Side-chain chemistry of a minibinder for a putative integron gene cassette protein

One aspartate, set in a loop of a bacterial putative integron gene cassette protein, meets two helices of our 66-residue minibinder at once. It belongs to a target site that mixes acidic residues with aromatic and aliphatic ones.

Target sequence: MIFAVATDESTLFVFDSIAEAIAYCEGIDVENGGWIFWDDAGAALKAEVLTPAHHGRFAIGGGTYRLIQAPDKPSLVASIDRIRHIDSNPHFATLSAARDHLKNARKASQSGA

Starting binder: NLADPGVTPPQLEHREQRAARYAATLRAGGELTPEQLDIAREYLELARINRSRRPAADRLRRELGQ

Co-folded model of the target and the binder:
């Protein structure tokens, strides 16, 4: 499970896999800083560009990337209060449910699970 | 016309939904942020380049005063 925020309106998206996240989040938007990613534990990920997107007279888009760990970036739990919306997904009906899930997972990890 | 070459159906749906939300914000008398304006201009340019007749593009162009 991968968490992603579209920065333009602070909307949380939830994907079942890295592959689904990459298939949905366009490389051009990612390169422009329009998506922020986290893993299923809420640890930050970042995009490593593999093939740059292009801007041309005949096409805008393209670009490929992979997601790698970004331990220098804030966790999702640290960011969750600034998120304003959640996109429809099979895992969480509300933003509050997603927040509760992440906070409970963090507590279990911190208390010596 | 090509229907946005190199764009997957989920990516196209996201573009269309985003453009529709921006148009709705403007119609309600709101303002777009600089980030949203950049995205809106890029989306409209993409629709023009691909010669795409998108209802969301037509609405967004109208609300931006084009």

All structures and binding effects here are computed, and only experiments could confirm them. Each round mutates the baseline, meaning the best design so far.

Round 1 puts leucine in place of Val7, a binder loop residue that grazes target Glu26. In the prediction, the mutation appears inconsequential for binding. Leucine rests against Glu26 while binder Arg15 stops doing so, perhaps an even trade. The baseline stays.

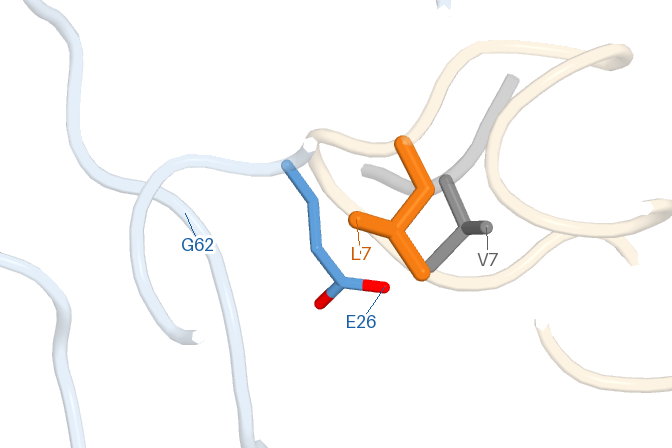
Leucine (orange) in place of Val7 (gray), with target Glu26 and Gly62 (blue). In every panel, a dashed line is a polar contact in that particular model; some don't hold up in repeat predictions, and the text doesn't count them.

Round 2 tries arginine in place of Glu35, which sits in the binder's second helix, hydrogen-bonds to target Thr7 and lies against Thr7 and Asp8. This appears to have no effect on predicted binding and is not kept. Arginine preserves the hydrogen bond, suggesting that the position needs no negative charge.

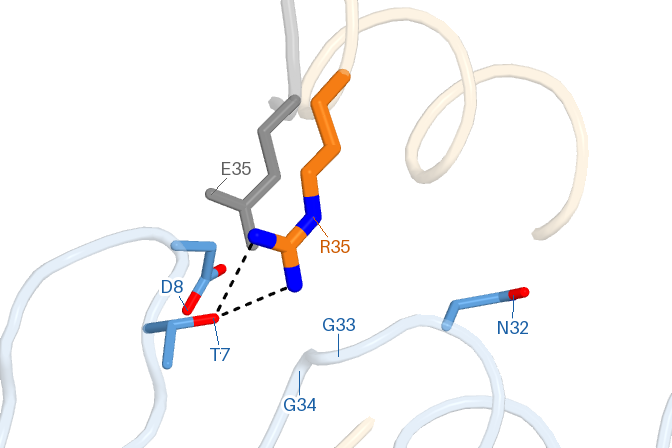
Arginine in place of Glu35, with target Thr7, Asp8 and Asn32.

Round 3 changes the first helix, with lysine in place of Arg21 and serine in place of Tyr22. The arginine forms a salt bridge with target Glu9, and the tyrosine hydrogen-bonds to Asp8 and touches both acids. Once the pair is introduced, the modelled interaction weakens sharply. No reliable bound arrangement emerges, and the two effects cannot be separated.

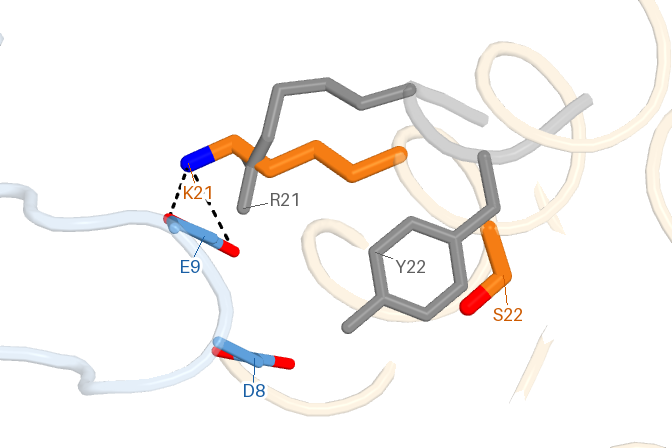
Lysine and serine in place of Arg21 and Tyr22, with target Asp8 and Glu9.

Round 4 tests histidine alone in place of Arg21, the partner of target Glu9. The mutation appears highly detrimental to predicted binding. The binder cannot be placed with confidence, but a shorter, mostly neutral side chain is plausibly a poor substitute in a salt bridge.

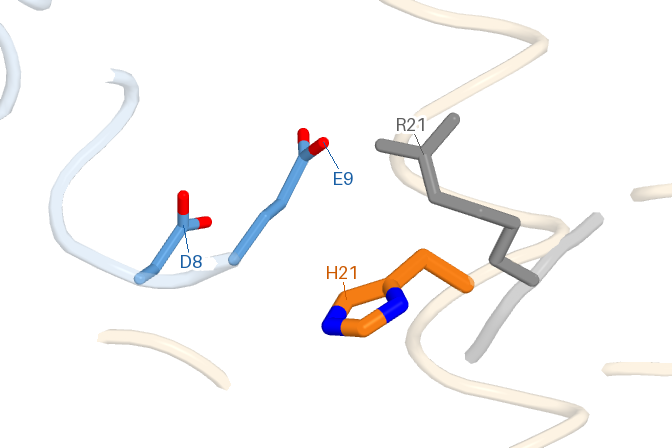
Histidine in place of Arg21, with target Asp8 and Glu9.

Round 5 puts glycine in place of the same salt-bridging Arg21. This appears to impair computed binding. Glycine makes no lasting target contact, and binder Arg15 loses its packing with Glu26. The missing bridge is a likely cost, though the contacts do not explain why glycine fares less badly than histidine.

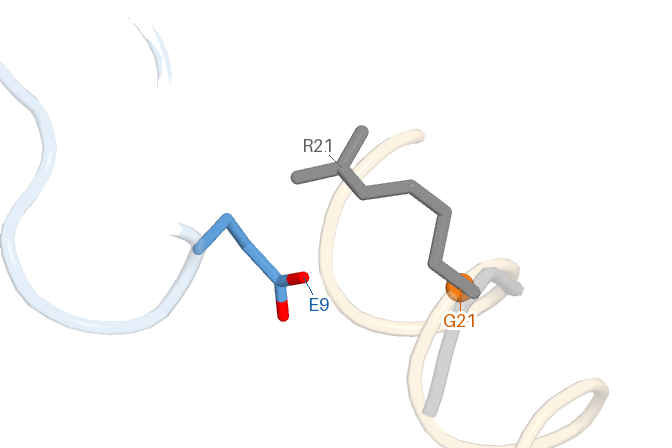
Glycine in place of Arg21, with target Glu9.

Round 6 brings methionine in place of Glu42, a second-helix residue that touches target Ile60 and lies near the negative charge of Asp29. Once methionine is introduced, the predicted interaction strengthens. It settles against target Ile28, although binder Ile49 loses contact with Phe58. The gain probably comes from trading charge repulsion for a hydrophobic contact. This design becomes the baseline.

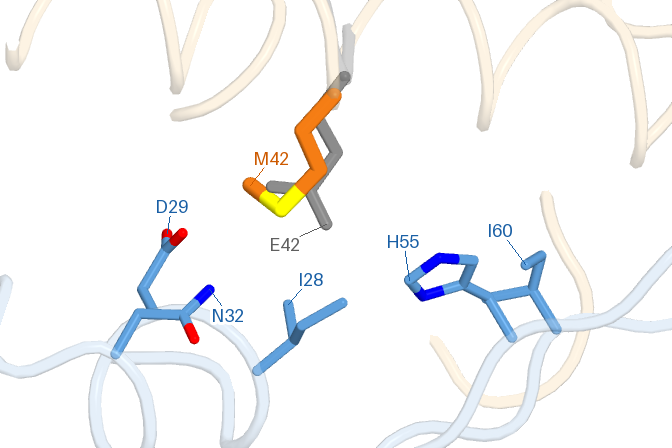
Methionine in place of Glu42, with target Ile28, Asp29 and Ile60.

Round 7 combines lysine in place of Glu35 with proline in place of Arg51. In this baseline Glu35 hydrogen-bonds to target Thr7 and the Asp8 backbone, while Arg51, in the third helix, has no consistent partner on the target. The pair appears detrimental to modelled binding. Lysine bonds to Thr7 and the Gly33 backbone, but binder Arg21 and Ile39 lose packing against Glu9 and Asp8, respectively. Proline may disturb its helix, though neither mutation is tested alone.

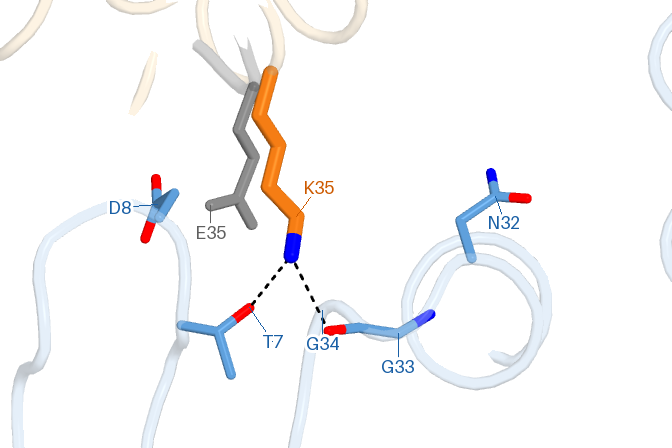
Lysine in place of Glu35, with target Thr7, Asp8 and Gly33.

Round 8 puts leucine in place of Ile39 and isoleucine in place of Met42, second-helix residues that lean on target Asp8 and Ile28, respectively. Together they appear to impair predicted binding. Both contacts survive, but binder Gln36 loses its hydrogen bond to the Asp8 backbone. Altered branching may shift how the helix sits.

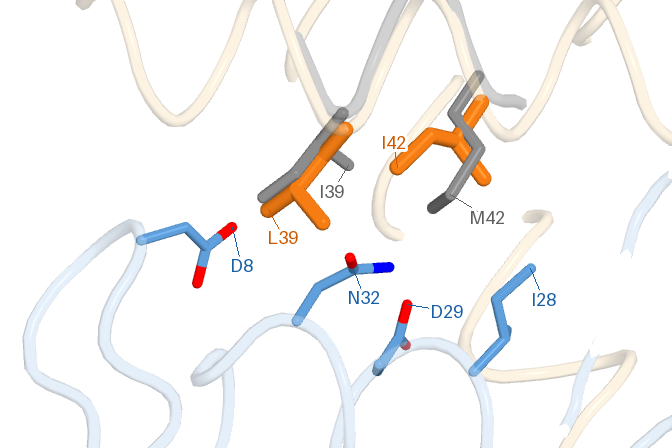
Leucine and isoleucine in place of Ile39 and Met42, with target Asp8 and Ile28.

Round 9 tries tyrosine in place of Arg21 and lysine in place of Tyr22, the respective partners of target Glu9 and Asp8. Once both are introduced, the computed interaction weakens greatly. There is no dependable complex to inspect, but a positive charge one position along seems unable to replace the original pair.

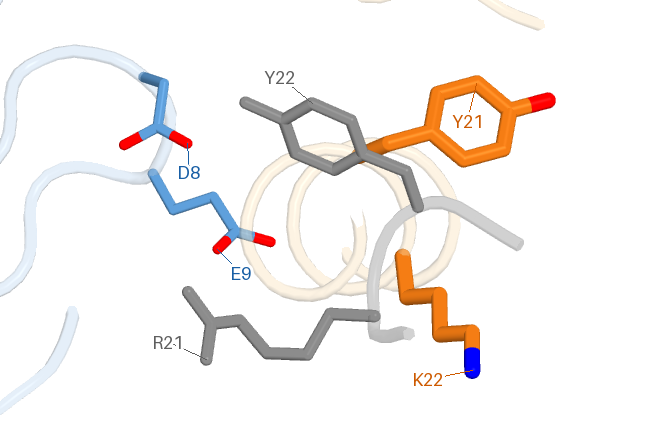
Tyrosine and lysine in place of Arg21 and Tyr22, overlaid on the baseline pose with target Asp8 and Glu9.

Round 10 places leucine in the binder's opening loop, in place of Pro5, which only brushes target Ile60. The mutation appears detrimental to predicted binding. Leucine just reaches Gly62, and binder Met42 and Ile49 gain packing, but Gln11 loses its bond to the target's Ile22 backbone. The contacts give no clear explanation, although proline's stiffness may help.

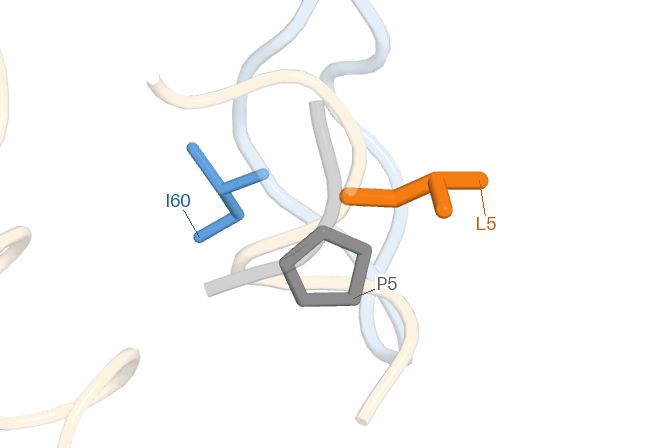
Leucine in place of Pro5, with target Ile60.

Round 11 pairs lysine in place of Gln11 with arginine in place of Glu35. Gln11, in the first helix, hydrogen-bonds to the backbone of target Ile22 and Ala23 and nestles against Ala23, Tyr24 and Glu26, while Glu35 holds Thr7 and Asp8. The combination appears to impair modelled binding. Lysine keeps only the Tyr24 contact, and arginine turns to the backbone of target Asn32 and Gly33. Since arginine alone is neutral on the starting design, suspicion falls on the lysine.

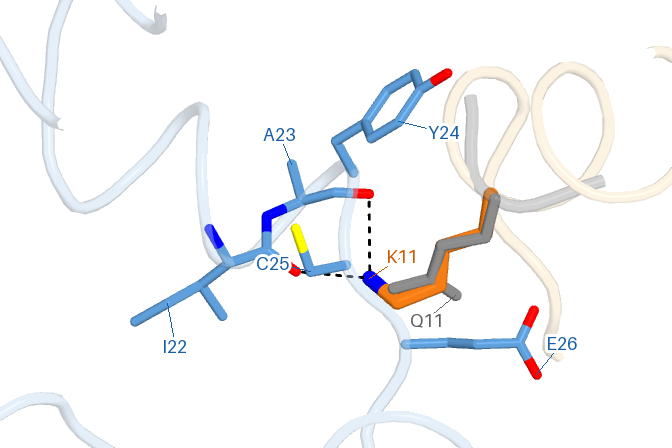
Lysine in place of Gln11, with target Ile22, Ala23, Tyr24 and Glu26.

Round 12 puts aspartate in place of Gln36, which hydrogen-bonds from the second helix to the target's Asp8 backbone. Once aspartate is introduced, the predicted interaction weakens severely. No trustworthy pose results. Aspartate is shorter, cannot donate a side-chain hydrogen bond and is presumably repelled by target Asp8 and Glu9.

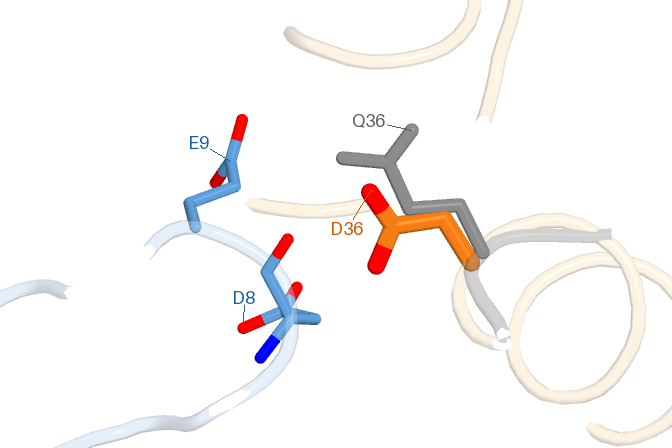
Aspartate in place of Gln36, overlaid on the baseline pose with target Asp8 and Glu9.

Round 13 tests asparagine in place of Glu35, the partner of target Thr7 and Asp8. This appears detrimental to computed binding. Asparagine loses Thr7 and only skims Asp8, and binder Gln11 also gives up contacts. Given that arginine is tolerated, reach may matter more here than charge.

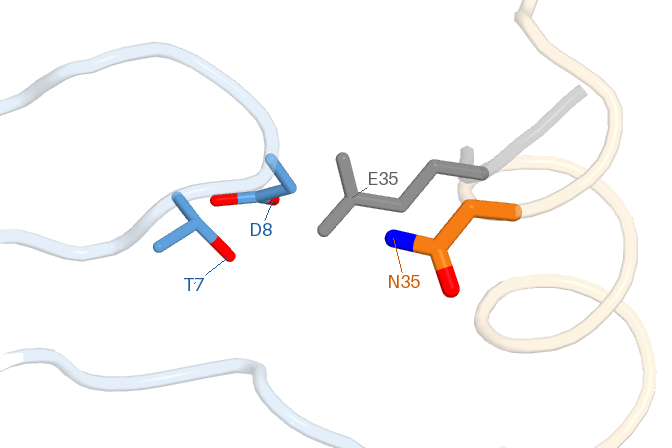
Asparagine in place of Glu35, with target Thr7 and Asp8.

Round 14 tries leucine in place of Gln11, which bonds to the target backbone at Ile22 and Ala23. The mutation appears to impair predicted binding greatly. The binder's position becomes uncertain. Leucine's side chain cannot form hydrogen bonds and lysine fails to form these ones, so glutamine's amide probably matters.

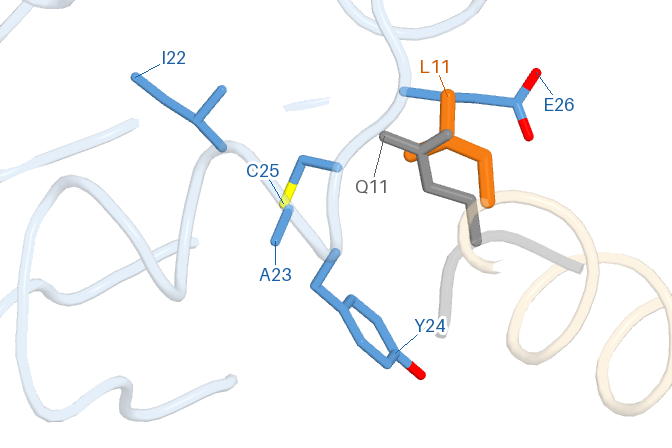
Leucine in place of Gln11, overlaid on the baseline pose with target Ile22 through Glu26.

Round 15 brings histidine in place of Gly6, a loop residue in glancing contact with target Gly62. Once histidine is introduced, the modelled interaction persists essentially unaltered. The contact stays marginal, and extra packing on target Ile60 and Phe58 may offset backbone bonds lost by binder Gln11 and Glu35. The baseline stays.

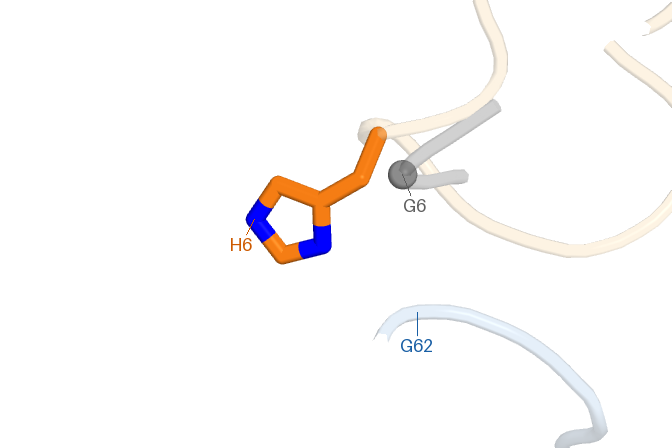
Histidine in place of Gly6, with target Gly62.

Round 16 combines lysine in place of Glu35, which holds target Thr7 and Asp8, with tyrosine in place of Arg53, a third-helix residue without a stable target contact. The pair appears highly beneficial to predicted binding and is kept. Lysine bonds to Thr7 and lies against Thr7 and Asp8, while tyrosine adds a hydrogen bond to target Glu26. Binder Gln11 gains contact with Cys25, and Arg15 loses its packing with Glu26. A positive charge by the acidic loop and a new anchor may both help, but neither mutation can take the credit alone.

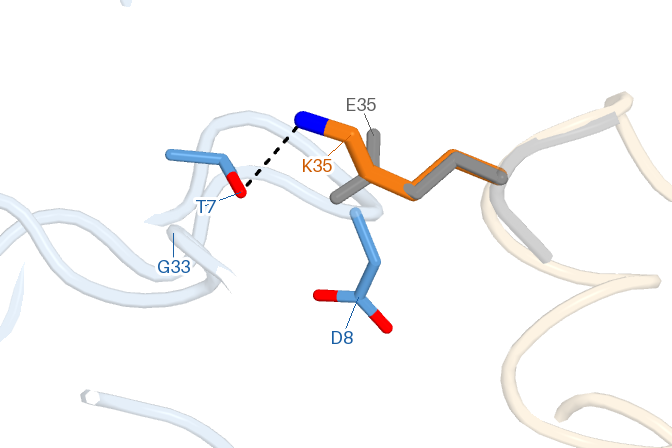
Lysine in place of Glu35, with target Thr7, Asp8 and Gly33.

The best design thus carries Lys35, Met42 and Tyr53. Its interface is modelled with confidence, and it is predicted to bind far better than the start.

Final binder: NLADPGVTPPQLEHREQRAARYAATLRAGGELTPKQLDIARMYLELARINRSYRPAADRLRRELGQ

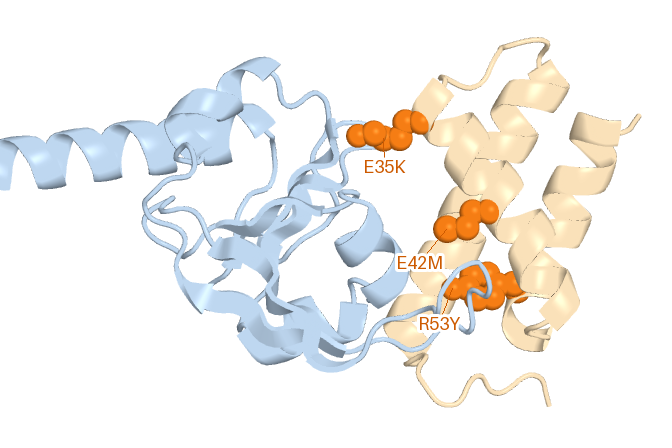
The final complex, with the target pale blue, the binder pale orange and the mutated side chains as orange spheres.

The predictions favor a binder that surrounds the target's Thr7, Asp8 and Glu9 loop with polar partners: arginine at 21, glutamine at 36 and a long side chain at 35 that reaches Thr7. Binder Tyr22 bonds there too, although it is never varied alone. They also favor glutamine at 11 for the target backbone, methionine at 42 against Ile28, and tyrosine at 53 together with lysine at 35. Binder His14 against Tyr24 and Trp35, and the salt bridges from binder Arg15 and Arg18, are present at both start and finish but untested. The predictions argue against acids at binder positions 36 and 42, short side chains at 21 and 35, and leucine at 5 or 11.